Researcher: How does a nanobody grip a surface where greasy side chains, which tend to avoid water, lie beside charged ones, which need water or a polar partner? That is the problem at this mostly helical site on a response regulatory domain-containing protein from unclassified Betaproteobacteria.

The target is MATNILVVDDNPDLGLTLKLALELEGYAAEIATTGTEALARQRQNPAHVVITDIFMPDSDGFELIGTVKREFPATRIIVMSGGGQKLKRDYLSSAELMGVDATLQKPFEIGDLLKVLKSF

The starting nanobody is EVQLVESGGGLVQAGESLRLSCAASGSISSFYFVGWYRQPPGKQREGVAAIESSGDLYYAESVKGRFAISKANAKNTVYLQMNSLRPEDTAVYYCKVIKKRDIYWGQGTQVTVSS

Modeller: All structures and outcomes here are computed predictions, not measurements, and real binding may differ. Numbering is sequential along each chain, without an antibody scheme. Each design mutates the best design so far and is compared with it.

Researcher: What do Tyr32Ser in CDR1 and Ser53Arg in CDR2 do?

Modeller: The design underperforms the start in silico. Arg53 turns a hydrogen bond to target Asp60 into a salt bridge. But Tyr32 lies against target Ser59, Asp60 and Phe62, whereas serine only hydrogen-bonds to Asp60, and the salt bridge may not repay that lost coverage.

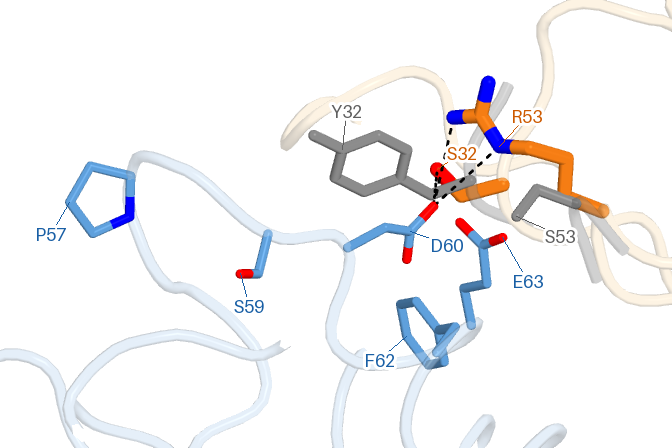
Tyr32Ser and Ser53Arg near target Asp60 and Phe62, with old side chains gray, new ones orange and target residues blue. In every panel, a dashed line is a polar contact in that particular model; the description keeps to bonds found in a majority of the models.

Researcher: And Glu52Arg in CDR2 with Ile103Leu in CDR3?

Modeller: This pair underperforms in silico. Arg52 keeps the contact with target Met98 and adds Phe62, but brings a positive charge near target Arg70, probably causing repulsion. Leu103 loses target Leu87, and binder Tyr32, Lys96 and Arg101 shed some packing, so the blame may be shared.

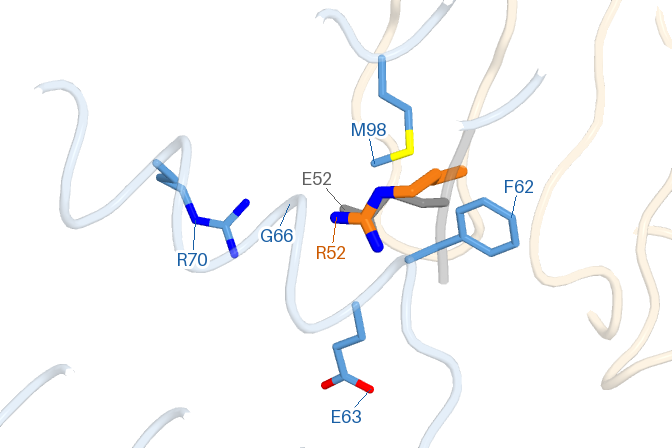
Glu52Arg among target Phe62, Arg70 and Met98.

Researcher: What about Tyr32Thr with Arg101Tyr?

Modeller: The start outperforms it in silico. Thr32 retains only target Asp60. In CDR3, Tyr101 preserves the backbone hydrogen bond to target Tyr91 and the contact with Phe55, but loses Pro57. Both positions cover less of the target, a plausible cost.

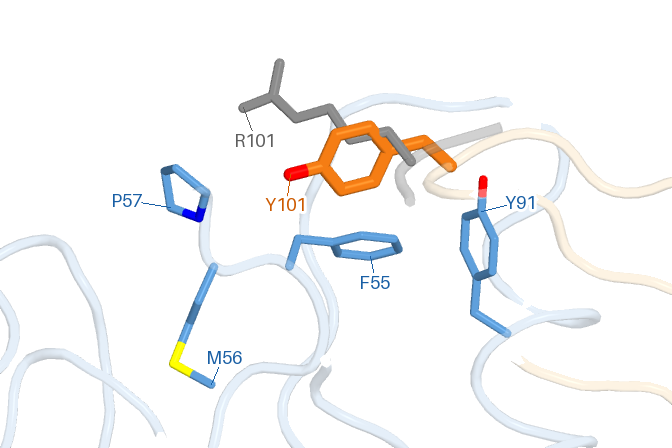
Arg101Tyr beside target Phe55, Pro57 and Tyr91.

Researcher: How does Tyr32Phe with Asp102Thr fare?

Modeller: It underperforms in silico. Although only a hydroxyl is removed, Phe32 loses target Ser59 and Phe62, keeping Asp60. CDR3 position 102 only grazes target Tyr91 either way, so the visible loss is at 32.

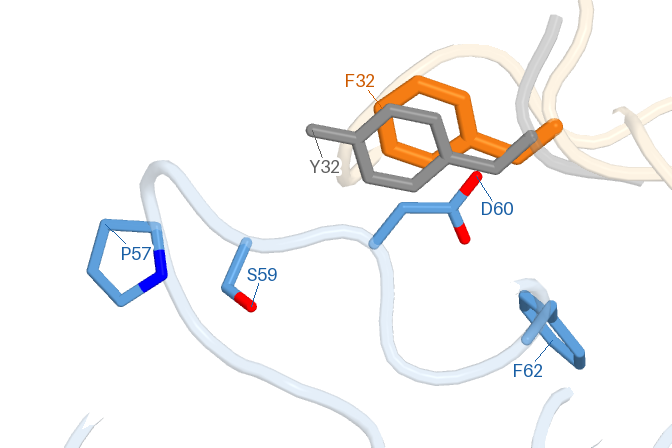
Tyr32Phe near target Ser59, Asp60 and Phe62.

Researcher: And Tyr32His with Tyr58Phe?

Modeller: The design is about level with the start in silico, so the start stays. His32 rests only on target Asp60, while Phe58 in CDR2 adds target Lys69 to its Met98 contact. That may offset the losses, which include binder Trp105's hydrogen bond to target Asp90.

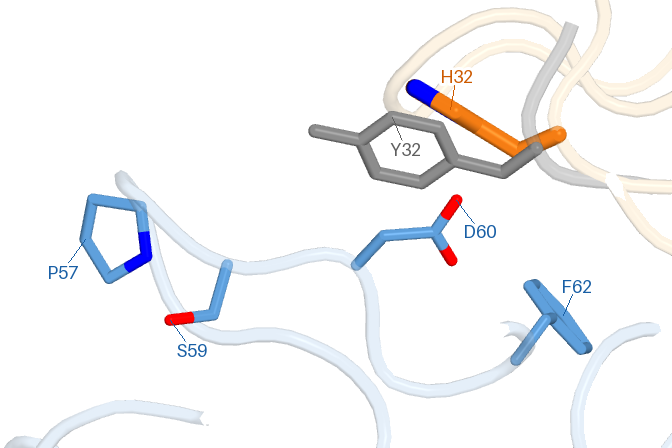
Tyr32His near target Asp60 and Phe62.

Researcher: What happens with Tyr32Ser and Glu52Ile?

Modeller: This design outperforms the start in silico and becomes the best design so far. Glu52 touches only target Met98, whereas isoleucine fits against Phe62, Glu63 and Met98. Binder Ser53 and Ser54 also gain hydrogen bonds to target Glu63. Replacing an acid with a hydrocarbon plausibly lets CDR2 settle beside that acidic residue. Ser32 has little contact, though neither mutation is tested alone.

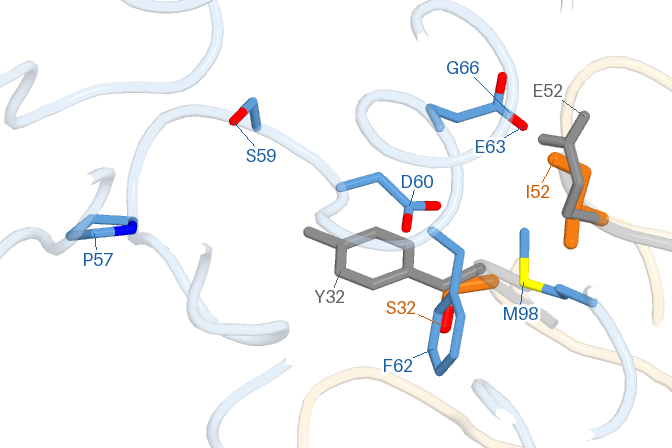
Glu52Ile and Tyr32Ser near target Asp60, Phe62, Glu63 and Met98.

Researcher: From there, what do Ser32Thr and Ile52Val do?

Modeller: Together they underperform in silico. Thr32 leans on target Asp60, but Val52, one carbon smaller than isoleucine, no longer reaches target Glu63. The hydrogen bonds from binder Ser53 and Ser54 to Glu63 also go, suggesting that isoleucine helps seat the loop.

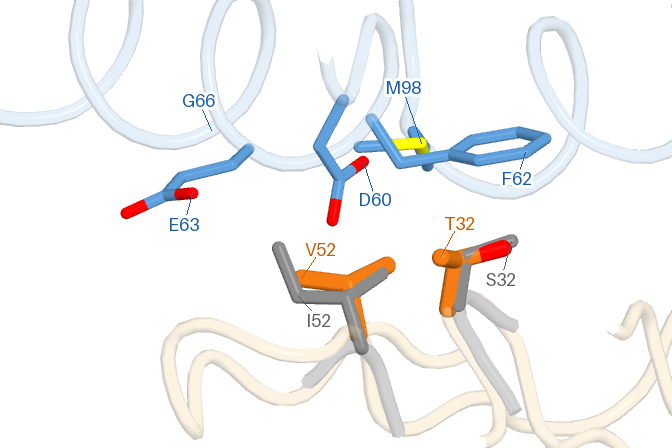
Ile52Val and Ser32Thr near target Asp60, Phe62, Glu63 and Met98.

Researcher: And Ser53Pro with Ile103Tyr?

Modeller: The best design so far outperforms this one in silico. Proline has neither a backbone NH nor a hydroxyl, and position 53 stops hydrogen-bonding to target Glu63, while binder Ser54 loses a bond there too. Tyr103 gains target Lys86 and a hydrogen bond to Asp90, apparently without compensating.

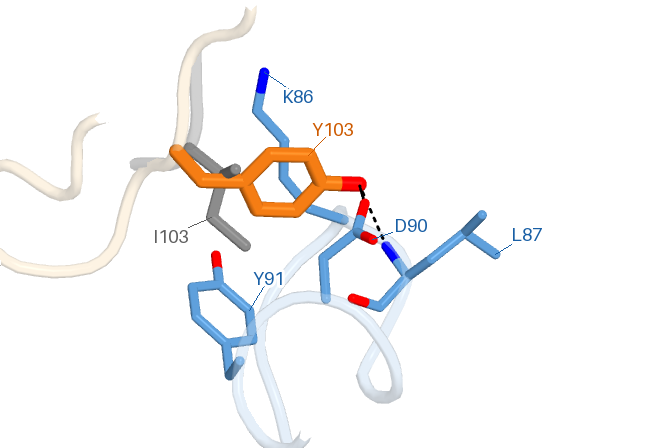
Ile103Tyr beside target Lys86, Asp90 and Tyr91.

Researcher: What about Ser53Thr with Ile103Val?

Modeller: It outperforms in silico, and both mutations are carried forward. Thr53 keeps the backbone hydrogen bond to target Glu63 and trades the side-chain bond for packing. Val103 contacts target Leu87 as well as Asp90 and Tyr91. Either small, branched residue may fit more snugly.

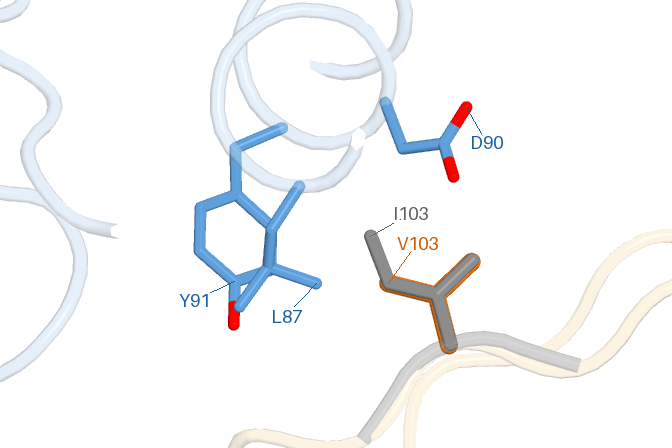
Ile103Val beside target Leu87, Asp90 and Tyr91.

Researcher: How do Ser32Ala and Ile98Pro fare?

Modeller: They underperform in silico. Ala32 stays as peripheral as serine. In CDR3, Pro98 keeps target Phe62 but exchanges Phe55 for Tyr91, to which binder Lys99 and Asp102 gain backbone hydrogen bonds. Meanwhile binder Ile52 and Thr53 lose packing, so reshaping CDR3 may come at CDR2's expense.

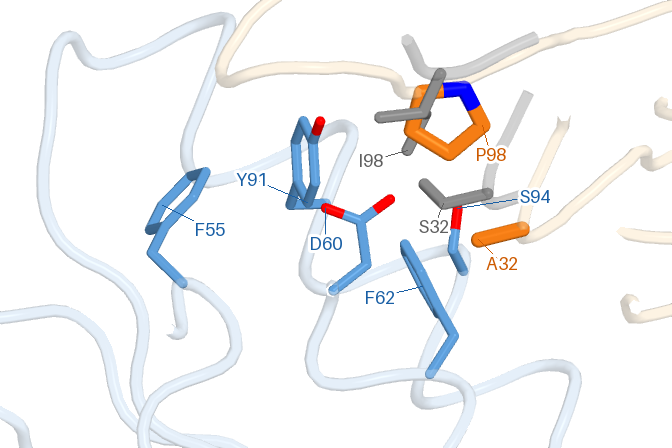
Ile98Pro and Ser32Ala near target Phe55, Asp60, Phe62 and Tyr91.

Researcher: And Phe33Leu in CDR1 with Asp56Glu in CDR2?

Modeller: The design underperforms by a wide margin in silico. Glu56 preserves the salt bridge to target Arg70. Leu33 keeps target Phe62 but loses Ser94, and binder Tyr37 and Ala50 come off target Leu97. The phenyl ring may organize this hydrophobic patch.

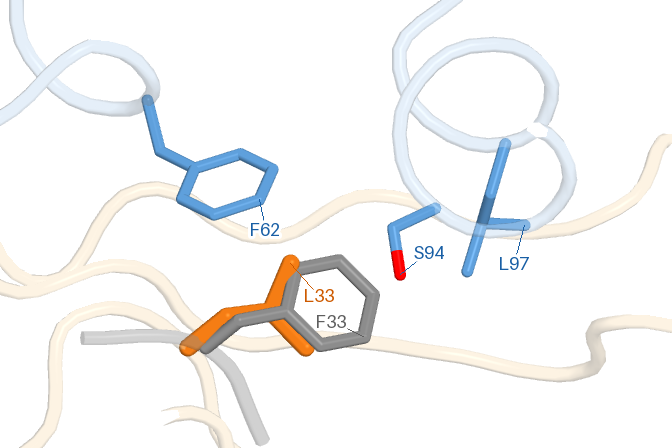
Phe33Leu near target Phe62, Ser94 and Leu97.

Researcher: What about Phe33Trp with Tyr58Arg?

Modeller: In silico, it underperforms heavily. Trp33 spreads over target Phe62, Ser94, Leu97 and Met98, and Arg58 adds hydrogen bonds to the backbone of the latter two. Yet binder Tyr37 and Ala50 again lose Leu97. Perhaps the larger ring gains its contacts by displacing its neighbours.

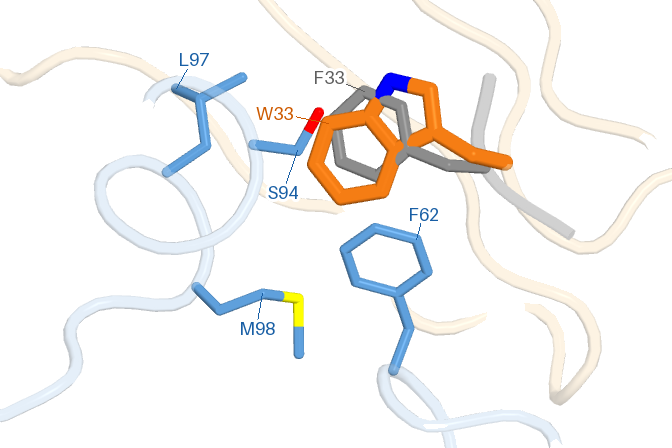
Phe33Trp near target Phe62, Ser94, Leu97 and Met98.

Researcher: What do Val34Ile and Thr53Arg do?

Modeller: They outperform in silico, giving a new best design so far. Arg53 retains threonine's backbone bond and packing with target Glu63 and adds a salt bridge to Asp60, so a long cation seems to suit this acidic edge. Its earlier, underperforming appearance came with Glu52 still in the binder, suggesting that context matters. Position 34 in CDR1 makes no lasting target contact, leaving any contribution from it unexplained.

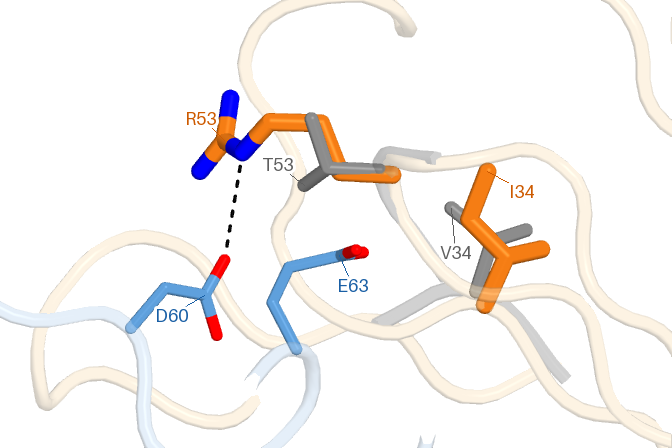
Thr53Arg and Val34Ile, with target Asp60 and Glu63.

Researcher: And Ser32His with Tyr59Glu?

Modeller: It roughly ties in silico and is not kept. His32 makes firmer contact with target Asp60 and Phe62, while CDR2 position 59 loses a faint touch on target Leu97. The effects may be small or may cancel.

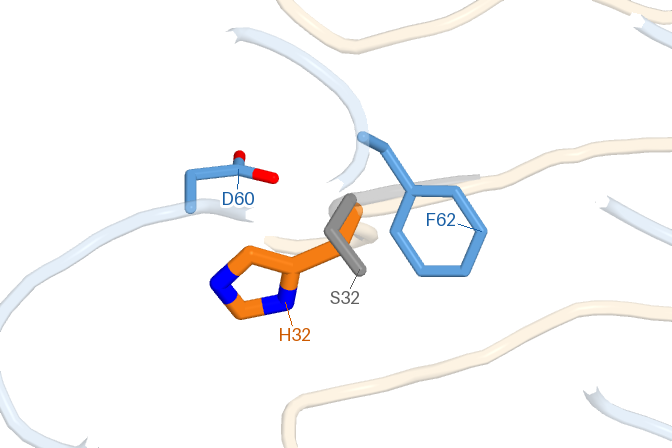
Ser32His beside target Asp60 and Phe62.

Researcher: How does Arg53Tyr with Val103Ser fare?

Modeller: This design greatly underperforms in silico. Tyr53 holds on to target Glu63 but cannot form the Asp60 salt bridge. Ser103 hydrogen-bonds to target Asp90 while giving up Leu87 and Tyr91. Losing either the charge pair or the hydrophobic contact could be responsible.

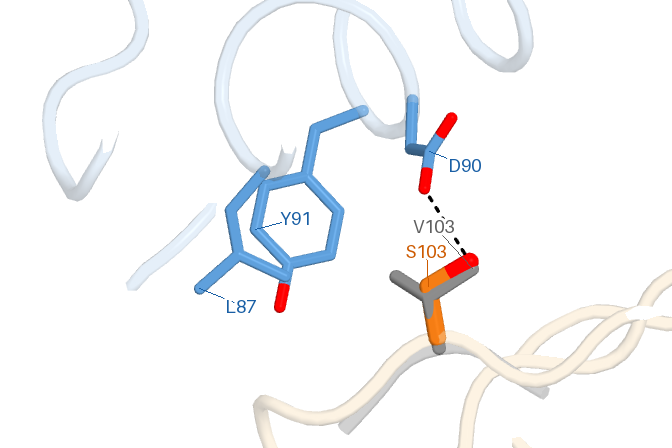
Val103Ser near target Leu87, Asp90 and Tyr91.

Researcher: What about Ser32Leu with Ser54Trp?

Modeller: The best design so far outperforms it by a long way in silico. Leu32 settles against target Asp60 and Phe62. Trp54 still hydrogen-bonds to target Glu63, but the backbone bonds from binder positions 53 and 54 vanish, as does Ile52's contact there. The bulky ring probably pushes CDR2 out of place.

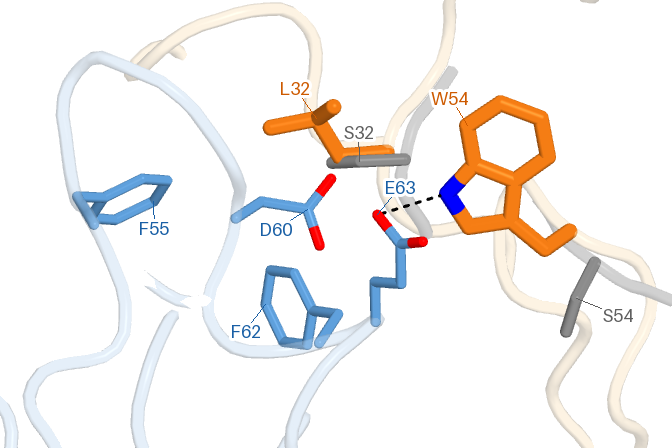
Ser54Trp and Ser32Leu near target Asp60, Phe62 and Glu63.

Researcher: And Ile52Leu with Ile98Leu?

Modeller: They underperform sharply in silico. Leu52 touches the same target residues as isoleucine, and Leu98 keeps target Phe62 while swapping Phe55 for Tyr91. The contacts do not explain so large a drop, though the position of the side-chain branch may matter.

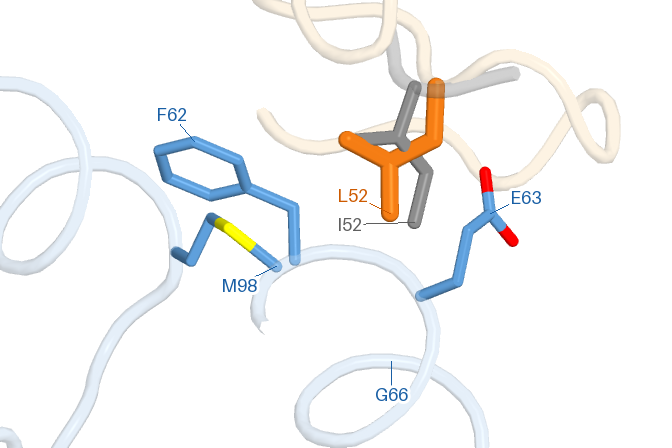
Ile52Leu among target Phe62, Glu63 and Met98.

Researcher: What happens with Tyr58Phe and Lys100Arg?

Modeller: Performance is essentially unchanged in silico, and neither is kept. Either ring at 58 lies against target Lys69 and Met98, so the hydroxyl looks dispensable. CDR3 position 100 merely brushes target Phe55 in both designs.

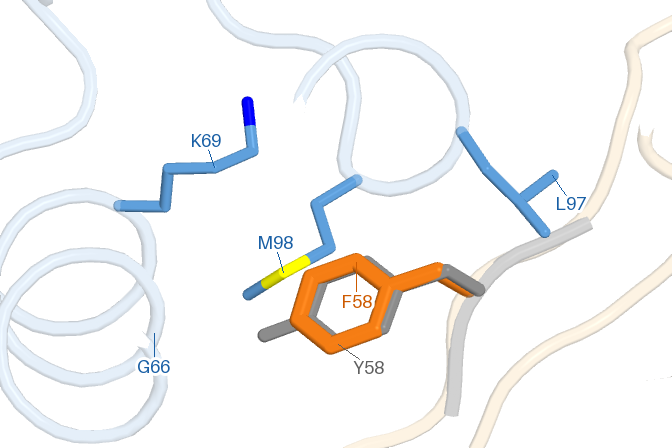
Tyr58Phe beside target Lys69 and Met98.

Researcher: And Ser54Tyr with Asp56Ser?

Modeller: The pair underperforms in silico. Tyr54 keeps its backbone bond to target Glu63 but replaces serine's side-chain bond with packing. Neutral Ser56 forfeits the salt bridge to target Arg70. Both polar losses could contribute.

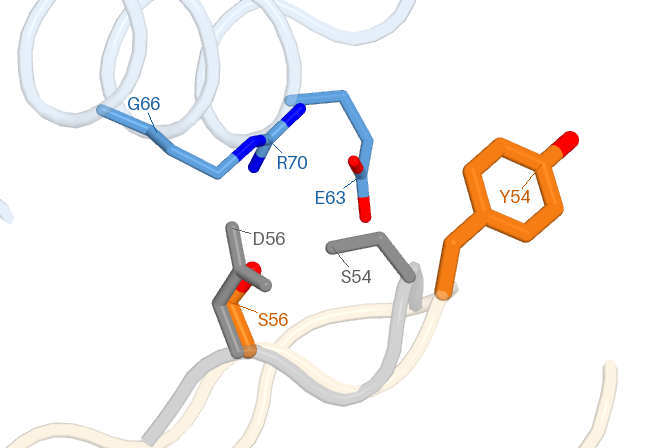
Ser54Tyr and Asp56Ser near target Glu63 and Arg70.

Researcher: Which design is best overall?

Modeller: The one carrying Tyr32Ser, Val34Ile, Glu52Ile, Ser53Arg and Ile103Val relative to the start. It far outperforms the start in silico, and its interface is predicted with confidence.

Its sequence is EVQLVESGGGLVQAGESLRLSCAASGSISSFSFIGWYRQPPGKQREGVAAIIRSGDLYYAESVKGRFAISKANAKNTVYLQMNSLRPEDTAVYYCKVIKKRDVYWGQGTQVTVSS

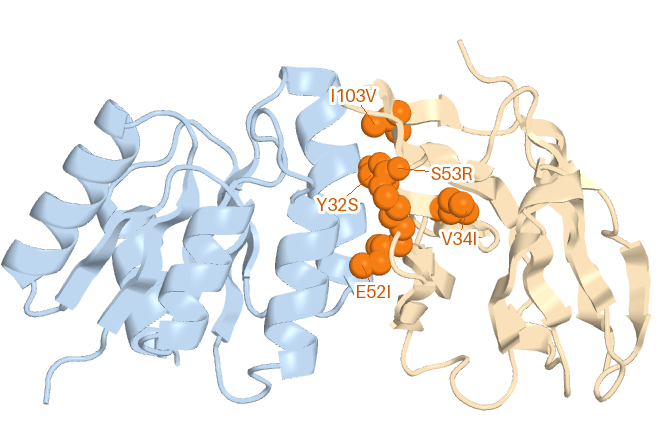
The whole final complex, with the target pale blue, the binder pale orange and side chains that differ from the start as orange spheres.

Researcher: What does this target want from a binder?

Modeller: The predictions favor a closely fitted hydrophobic centre. Binder Phe33, Ile52 and Ile98 surround target Phe62, Tyr37 and Ala50 cover target Leu97, and an aromatic ring at binder position 58 meets target Lys69 and Met98.

Around that centre, they favor complementary polar groups: Arg53 for target Asp60, Asp56 for target Arg70, and a small Ser54 that joins the CDR2 backbone in hydrogen-bonding to target Glu63. On the other flank, compact Val103 meets target Leu87 and Tyr91. Binder Lys96 and Trp105 hydrogen-bond to target Asp90, though neither is varied here.

Because the mutations come in pairs, these individual preferences are inferences. The predictions disfavor designs that resize Phe33, put a charge at 52, replace the isoleucines at 52 and 98, introduce proline at 53 or bulk at 54, put serine at 103, or remove either salt bridge. Extra contacts seem to help little when they disturb the CDR2 hydrogen bonds or the packing around target Leu97.